# Supplementary Note: An Antibody Fv on a DUF6894 Domain-Containing Protein from Microvirga

## Starting design and its footprint

The target was a DUF6894 domain-containing protein from Microvirga; the sequence used may be only one domain of it. The binder was an antibody Fv, a heavy and a light variable domain. Every structure and every outcome described here was computed, not measured at the bench. Residues are numbered sequentially along each chain as shown, not by an antibody scheme.

Target sequence: MPRYFFDTYDGERFFPDEEGQELEDTEAAKREAERALSDMARDGLPDGDQRSFIVSVRAEAGQVVLRAALSLVVEYPSRAQD

Starting binder sequence: VH: QVQLKQSDAELVKPGASVKISCKASGYDIIWAIIHWVKQKPEQGLDWIGYIYMFSDVTKYNEKFKDKVTLTADKSSSTASMHLNSLTSEDSAVYFCKRDLDNEYYWGQGTTLTVSS VL: DILMTQSHKFMSTSVGDRVSITCKASQDISNYLAWYQQKPGRSPKVLIYSANKRHTGVPDRFTGSGSGTDFTLTISNVQSEDLTDYFCQQYNSLPVTFGVGTKLELK

This is the structural model for those sequences.
Amino acid sequence: MPRYFFDTYDGERFFPDEEGQELEDTEAAKREAERALSDMARDGLPDGDQRSFIVSVRAEAGQVVLRAALSLVVEYPSRAQD
Amino acid sequence: QVQLKQSDAELVKPGASVKISCKASGYDIIWAIIHWVKQKPEQGLDWIGYIYMFSDVTKYNEKFKDKVTLTADKSSSTASMHLNSLTSEDSAVYFCKRDLDNEYYWGQGTTLTVSS
Amino acid sequence: DILMTQSHKFMSTSVGDRVSITCKASQDISNYLAWYQQKPGRSPKVLIYSANKRHTGVPDRFTGSGSGTDFTLTISNVQSEDLTDYFCQQYNSLPVTFGVGTKLELK
């Protein structure tokens, strides 16, 4: 099975994945990326009104094959008037 | 290959405002987090904050929160830093930089001189 | 804020020598440390990330070591183009903070 590496940004730090994970295909890697985003959000939120989480998935040769992001943005419409 | 090009040096008067821009070239710029850094001669580097180009999410160093506003324009691949109420303490070289996928690109720097 | 201390603002060396530049963090930053080179009038250039990993295209005479609070950049076989400024940066937590730099000069 191909090996994929899941580099993550949790809104403060970049965490390169040095071990990787063997998965059947890019669709399986995409699902793992989505799971990683969910886990980071659960661990990192709440954290104010803005936060982003990013996953870059690399193949074994080093090329990025997909990226996914989850962002929180909170708006206070009455404050925007000031 | 990713390159970051910053706007030209600025000479401005105290009390004015200025916009420093950082234009990126490369296909994955919308996934970039663009950091801004201030460098004064002999005083080292201060991190100002970052903006995530995709979502406009920002984080600021508390030291600069009332001085700086970071914006992004995805259609032109340009991040901008707006500095207000300029004083001589704002005279510095300002850099943008990209930290994504273990690649660390810096713009060439923009010299801001605030002089009366 | 995490304070990054480079104890020597200036260090003298000769071409061909081995020199070590140190950086100390005020609290544990694991291996979330980068080293930069900066020539006068130029932007910083990353040499080392994750404390000991060379960035693409950096000559192997540059090595990084350390973890936690104490970090070292070692330059073996110093070349004339290496006689410039070096500083560390922590990215363990916001705000990102930098050492004030060490200038490597000809003895």

In the starting model, the heavy chain covered a strand surface of the target. Heavy Trp31 packed on target Arg67, Ala68 and Ala69, and heavy Tyr52 on target Ser52, Ile54 and Ala69. Charged pairs framed this area: heavy Asp28 and Asp101 with target Arg67, and heavy Lys59 with target Asp47. The light chain sat over a target loop, where Tyr32 packed on Arg13 and Phe15, Asn92 hydrogen-bonded to Arg13, Leu94 packed on Glu12, and Lys53 paired with Glu18.

## The centre of CDR-H2

Trial 1 combined heavy Tyr52Thr, heavy Asp56Arg and light Ser93Thr. After these mutations, the predicted affinity for the target was higher, and the variant became the template. Heavy Tyr52 had packed on target Ser52, Ile54 and Ala69, whereas Thr52 made only slight contact with Ser52. Residue 56 grazed target Gln50 before and after, and light residue 93 had no lasting contact in either form. Heavy Phe54 now packed on Ile54 and Ala69, which may have made up for the lost tyrosine packing.

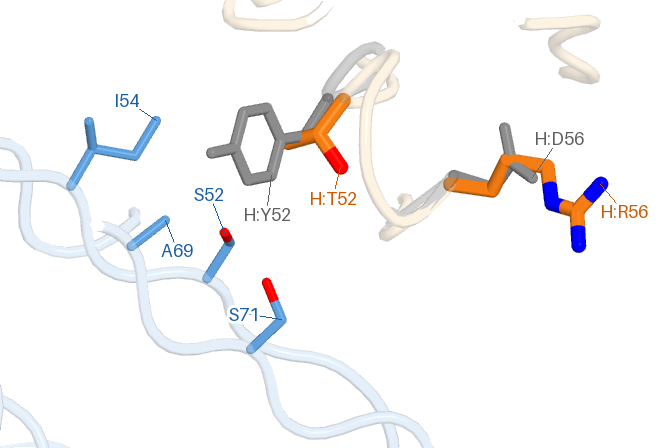
Close-up of heavy Tyr52Thr and Asp56Arg (old side chains gray, new ones orange) near target Ser52, Ile54, Ala69 and Ser71 (blue). Only one of the repeated predictions is pictured each time, with dashes for its possible hydrogen bonds; some don't hold up in repeat predictions, and the text doesn't count them.

Trial 2 combined heavy Thr52Phe and light Leu94Asn. Carrying them, the binder was predicted to bind better than the template, and it took over that role. Phe52 packed on target Ser52, Ile54 and Ala69, while heavy Phe54 lost its packing on the latter two. Light Leu94 had packed on target Glu12; Asn94 only brushed Gly11 and Glu12. A likely reason for the gain is that the nonpolar phenylalanine ring suited Ile54 and Ala69 better than the small, polar threonine did.

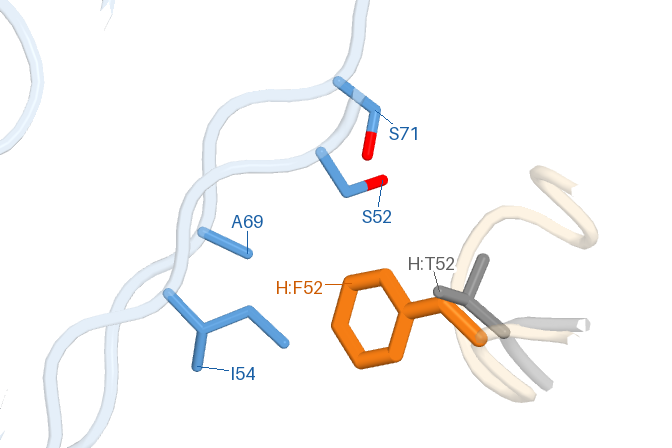
Close-up of heavy Thr52Phe with target Ser52, Ile54, Ala69 and Ser71.

## Around target Tyr9 and the edge strand

Trial 3 combined heavy Ile33Met and heavy Tyr50Trp. Our model suggested that the pair strongly hinders recognition of the target, so the template was unchanged. Met33 still packed on target Tyr9 and Ile54, as Ile33 had. Trp50 kept the packing on Tyr9 but lost the hydrogen bond from Tyr50 to the backbone of Gly11. Heavy Ser55 also lost its hydrogen bond to Ser52, and heavy Lys59 its salt bridge with Asp47. This loss of polar contacts probably outweighed the packing that survived.

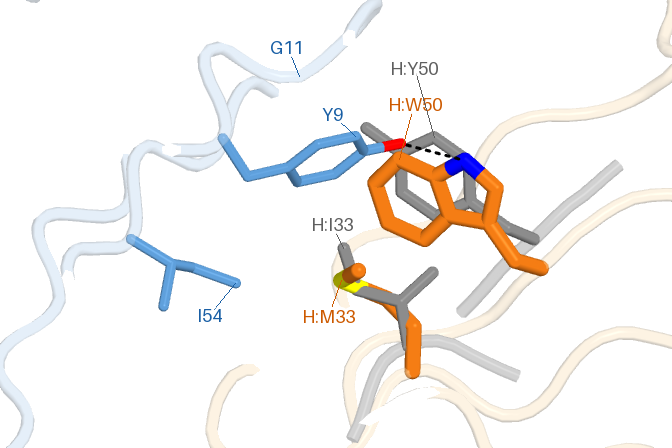
Close-up of heavy Ile33Met and Tyr50Trp with target Tyr9, Gly11 and Ile54.

Trial 4 combined heavy Tyr27Leu and heavy Val57Leu. Per the run, these mutations appeared to compromise predicted binding severely, and the template stayed in place. Tyr27 had made no lasting contact with the target, while Val57 had packed on target Gln50, Arg51 and Ser52. The variant's placement on the target could not be modelled reliably, so its contacts cannot be compared and do not explain the result.

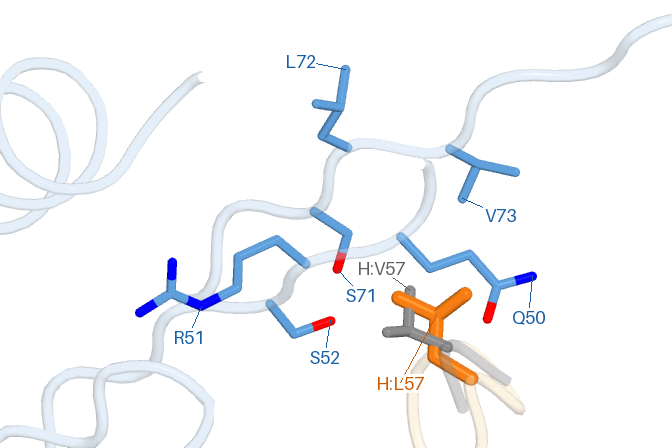
Close-up of heavy Val57Leu with target Gln50, Arg51, Ser52, Ser71, Leu72 and Val73.

## CDR-H2 side chains over the strands

Trial 5 combined heavy Phe52Met and light Thr93Lys. The predicted interface was likely worse than the template's, which was kept. Met52 still packed on target Ser52 and Ile54 but exchanged Ala69 for Tyr9. Light residue 93 lacked a steady contact in both forms. Heavy Ser55 lost its hydrogen bond to target Ser71. The flexible, non-aromatic methionine may have been a poorer fit for this patch than phenylalanine.

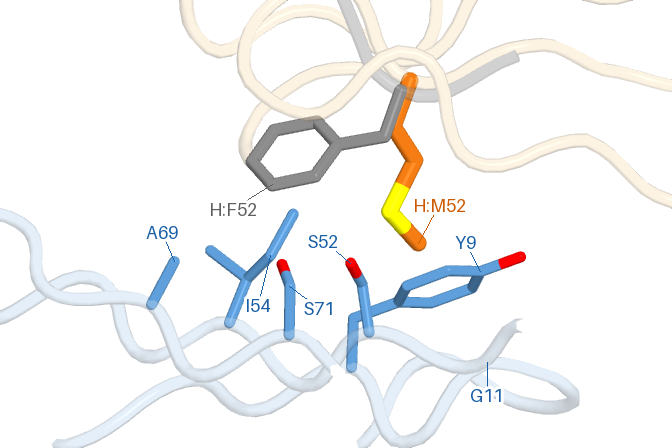
Close-up of heavy Phe52Met with target Tyr9, Gly11, Ser52, Ile54, Ala69 and Ser71.

Trial 6 combined heavy Phe52Leu, heavy Ser55Gln and heavy Thr58Tyr. With these three in place, predicted binding got much worse, and the template held. In the template, Phe52 packed on target Ser52, Ile54 and Ala69, Ser55 hydrogen-bonded to Ser52 and Ser71, and the backbone of Thr58 hydrogen-bonded to Gln50. The new complex had no dependable model, so the blame cannot be divided. Larger side chains at 55 and 58 may simply have crowded the contact.

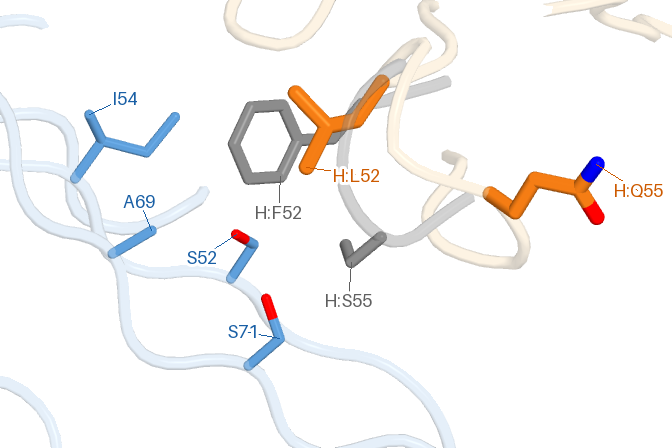
Close-up of heavy Phe52Leu and Ser55Gln with target Ser52, Ile54, Ala69 and Ser71.

## CDR-H1 and light Asn92

Trial 7 combined heavy Trp31Glu and light Asn92Glu. After these mutations, the predicted affinity was much lower, and the template remained. Trp31 had packed on target Arg67, Ala68 and Ala69; light Asn92 had hydrogen-bonded to target Arg13 through both backbone and side chain. No trustworthy arrangement emerged for the variant. Both glutamates would have faced arginines, so charge alone does not account for the drop; glutamate's inability to replace tryptophan's broad packing is a plausible cause.

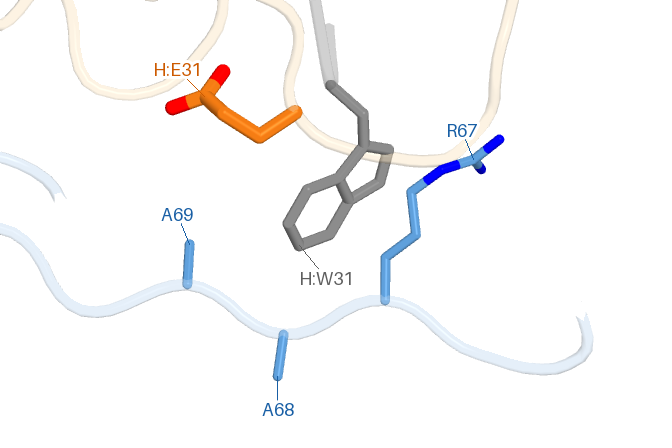
Close-up of heavy Trp31Glu, laid onto the earlier design's pose, with target Arg67, Ala68 and Ala69.

Trial 8 combined heavy Ile29Phe and heavy Ile33Leu. Carrying them, the binder was predicted to bind better than the template, and it became the new one. Residue 29 had no lasting contact before or after. Leu33 kept the packing on target Tyr9 but gave up Ile54. Elsewhere, heavy Tyr50 gained a hydrogen bond to Tyr9, the side chain of heavy Thr58 gained one to Gln50, and heavy Asp101 packed on Phe14. These additions may have offset the lost Ile54 contact.

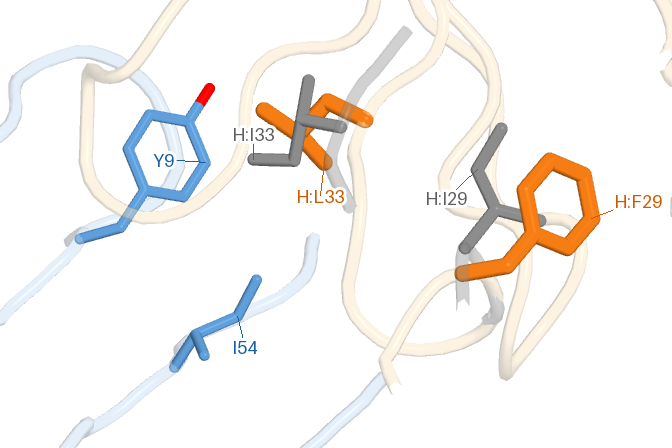
Close-up of heavy Ile33Leu and Ile29Phe with target Tyr9 and Ile54.

## Charged pairs at target Arg67 and Asp47

Trial 9 combined heavy Asp28Gln and heavy Asp101Tyr. Our model suggested that they greatly hinder recognition of the target, and the template was retained. Both aspartates had formed salt bridges with target Arg67, and Asp101 had also hydrogen-bonded to Ser56 and packed on Phe14. The variant could not be placed with confidence. Since both mutations removed negative charge facing Arg67, the loss of that attraction is a reasonable inference.

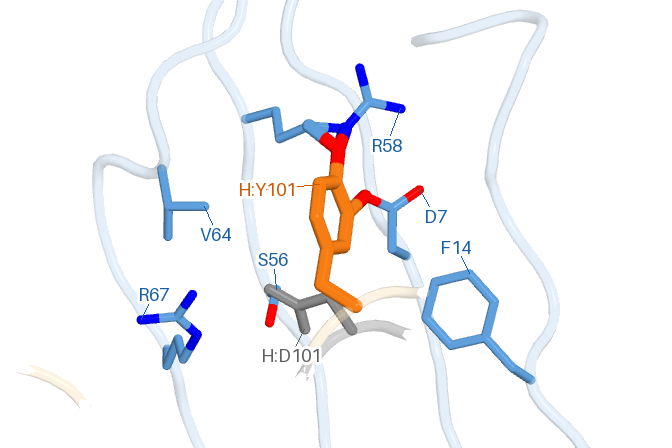
Close-up of heavy Asp101Tyr with target Asp7, Phe14, Ser56, Arg58, Val64 and Arg67.

Trial 10 carried a single mutation, heavy Lys59Arg. Per the run, it appeared to boost predicted binding, and it entered the template. Lys59 had formed a salt bridge with target Asp47. Arg59 kept that bridge and added hydrogen bonds to the backbone of Asp47 and Gln50, although it also lay close to the like-charged Arg51. Arginine's greater capacity for hydrogen bonding probably outweighed that repulsion.

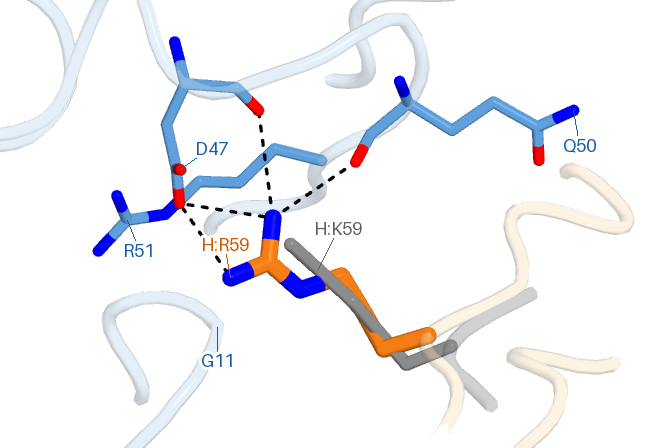
Close-up of heavy Lys59Arg with target Gly11, Asp47, Gln50 and Arg51.

## The target loop from Gly11 to Pro16

Trial 11 combined heavy Tyr50Ile, heavy Asn102Gln and light Thr93Leu. The predicted interface was likely far worse than the template's, which stood. Tyr50 had packed on target Tyr9 and hydrogen-bonded to the backbone of Gly11; Ile50 only skimmed Tyr9. Gln102 kept the packing on Phe14 and added Pro16, while light Leu93 lost a slight contact with Glu12. Heavy Phe52 shifted from Ala69 to Tyr9, Phe54 gained packing on Ile54 and Ala69, and the hydrogen bonds from Ser55 to Ser71 and from Thr58's side chain to Gln50 disappeared. Isoleucine's lack of a hydrogen-bonding side chain may have contributed.

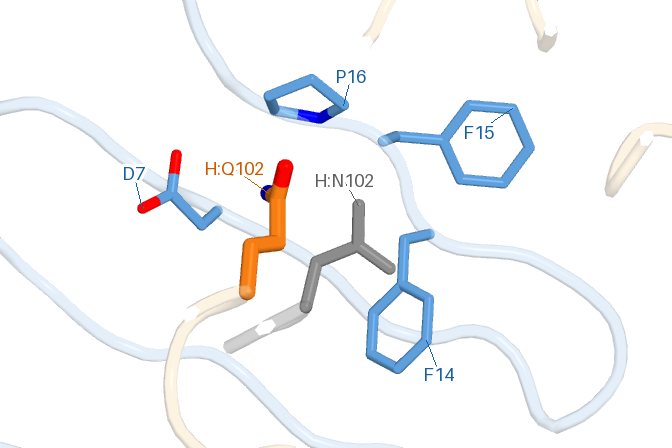
Close-up of heavy Asn102Gln with target Asp7, Phe14, Phe15 and Pro16.

Trial 12 combined light Thr93Lys and light Asn94Leu. With both in place, predicted binding got better, and the variant became the template. Residue 93 touched target Glu12 only lightly in either form. Leu94 packed on Glu12 as Asn94 had, but without the backbone hydrogen bond. Heavy Arg59 gained a salt bridge with Glu12 and lost its hydrogen bonds to the backbone of Asp47 and Gln50. Added positive charge near Glu12 may have helped.

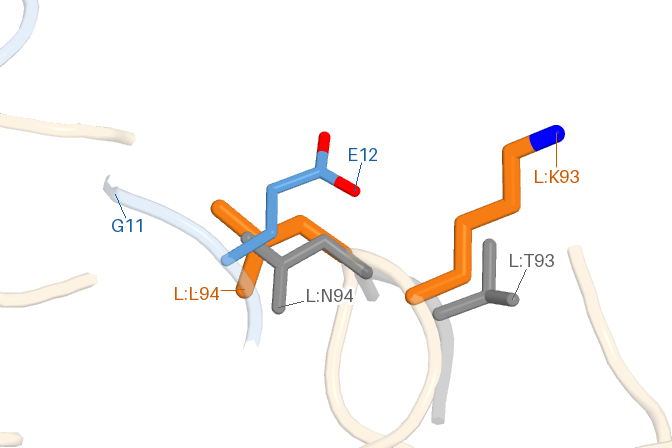
Close-up of light Asn94Leu and Thr93Lys with target Gly11 and Glu12.

Trial 13 combined heavy Leu33Ile, heavy Asn102Asp and light Tyr32Phe. After these mutations, the predicted affinity was higher, and the template was updated. Ile33 packed on target Ile54 as well as Tyr9, Asp102 kept the packing on Phe14, and light Phe32 packed on Phe15 in addition to Arg13. Heavy Arg59 regained its hydrogen bond to the backbone of Gln50 but lost the Glu12 salt bridge. Light Lys53 gained packing on Pro16, while heavy Val57 lost Ser52 and light Asn92 its side-chain hydrogen bond to Arg13. The wider nonpolar contact plausibly outweighed these losses.

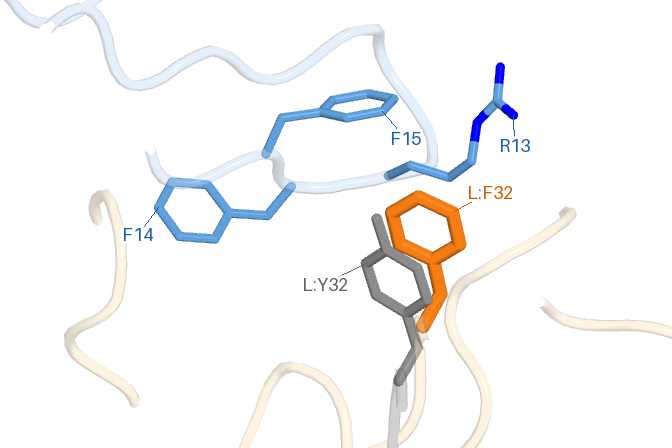
Close-up of light Tyr32Phe with target Arg13, Phe14 and Phe15.

## Heavy residues 52 and 101, with their neighbours

Trial 14 combined heavy Phe52Tyr and light Lys93Glu. Carrying them, the binder was predicted to bind far worse than the template, which was kept. Tyr52 packed on the same target residues as Phe52: Ser52, Ile54 and Ala69. Glu93 lightly touched Glu12, as Lys93 had. Heavy Trp31 lost Ala69, and light Leu94 lost its backbone hydrogen bond to Glu12. Repulsion between Glu93 and Glu12 is a likely contributor.

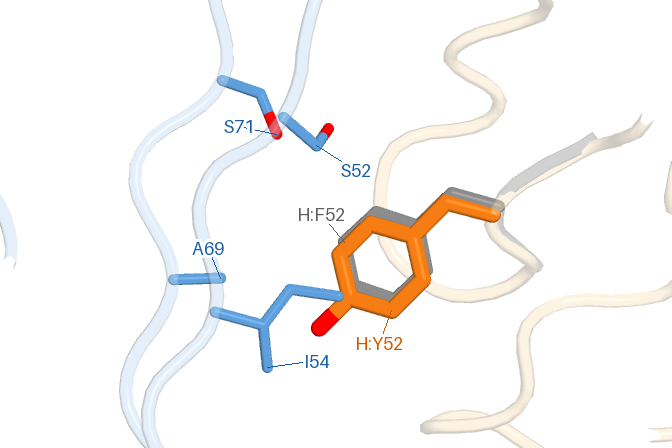
Close-up of heavy Phe52Tyr with target Ser52, Ile54, Ala69 and Ser71.

Trial 15 combined heavy Asp101Phe and light Leu94Lys. Our model suggested that they severely hinder recognition of the target, and the template was unchanged. Phe101 packed on target Asp7, Thr8, Tyr9, Phe14 and Ser56, but Asp101's salt bridge with Arg67 and hydrogen bond to Ser56 were gone. Lys94 kept the backbone hydrogen bond to Glu12 and added one from its side chain to the Glu12 backbone. Heavy Arg59 exchanged Asp47 for Glu12 and lost its bond to the Gln50 backbone; heavy Leu100 left Arg67, and light Asn92 gained a hydrogen bond to Arg13. The extra packing apparently did not repay the lost charge pairing.

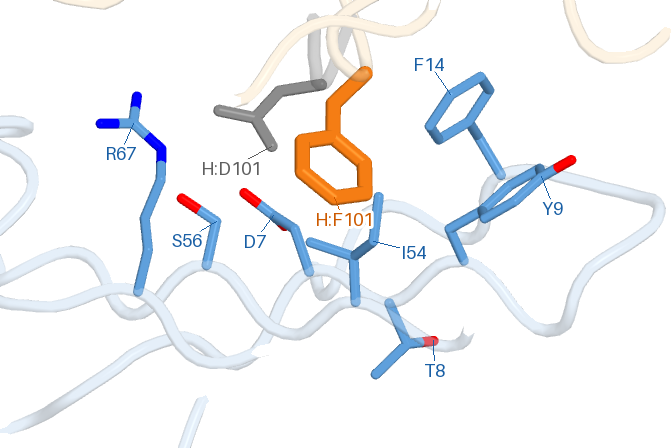
Close-up of heavy Asp101Phe with target Asp7, Thr8, Tyr9, Phe14, Ile54, Ser56 and Arg67.

Trial 16 combined heavy Phe52Tyr, heavy Met53Gln and heavy Asp102Asn. Per the run, they appeared to compromise predicted binding, and the template was not replaced. Tyr52 again matched the packing of Phe52, residue 53 had no steady contact in either form, and Asn102 still packed on target Phe14. Heavy Trp31, however, lost Ile54 and Ala69, and heavy Asp101 exchanged Phe14 for Val64. The reduced tryptophan packing may explain the decline.

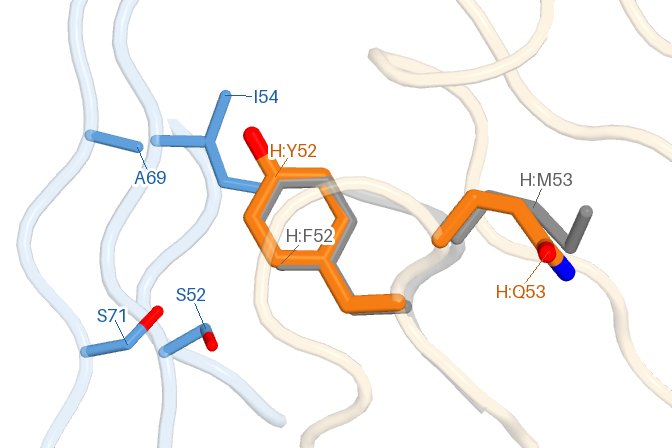
Close-up of heavy Phe52Tyr and Met53Gln with target Ser52, Ile54, Ala69 and Ser71.

## The final complex

The best design was the one from trial 13, predicted to bind far better than the starting design.

Final binder sequence: VH: QVQLKQSDAELVKPGASVKISCKASGYDFIWAIIHWVKQKPEQGLDWIGYIFMFSRVTRYNEKFKDKVTLTADKSSSTASMHLNSLTSEDSAVYFCKRDLDDEYYWGQGTTLTVSS VL: DILMTQSHKFMSTSVGDRVSITCKASQDISNFLAWYQQKPGRSPKVLIYSANKRHTGVPDRFTGSGSGTDFTLTISNVQSEDLTDYFCQQYNKLPVTFGVGTKLELK

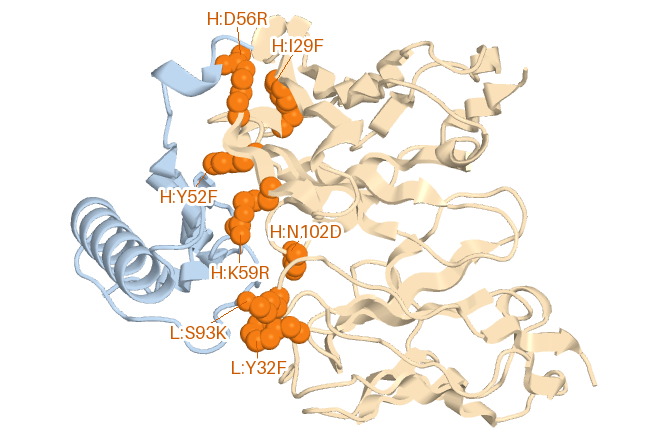
The whole final complex, target pale blue and binder pale orange, with side chains that differ from the start shown as orange spheres.

## What this target wants from a binder

The predictions favor an aromatic, nonpolar centre bordered by well-placed charges. At heavy 52, phenylalanine was preferred over target Ser52, Ile54 and Ala69; threonine, methionine, leucine and tyrosine all appeared in weaker designs, though always with other mutations. Heavy Trp31 is best kept for its broad packing, and heavy Tyr50 for its contacts with Tyr9 and the Gly11 backbone. Heavy 33 accepted isoleucine or leucine.

Acids at heavy 28 and 101 suit target Arg67, and replacing Asp101 with an aromatic residue accompanied large predicted losses. Arginine at heavy 59, facing Asp47 and Gln50, has the clearest support because it was tested alone. Small residues at heavy 55 and 57 look prudent, with less certainty.

On the light chain, phenylalanine at 32 and leucine at 94 fit the target loop in the best design. Lysine at 93 is a tentative choice near Glu12, since it appeared in both stronger and weaker variants; glutamate there is best avoided.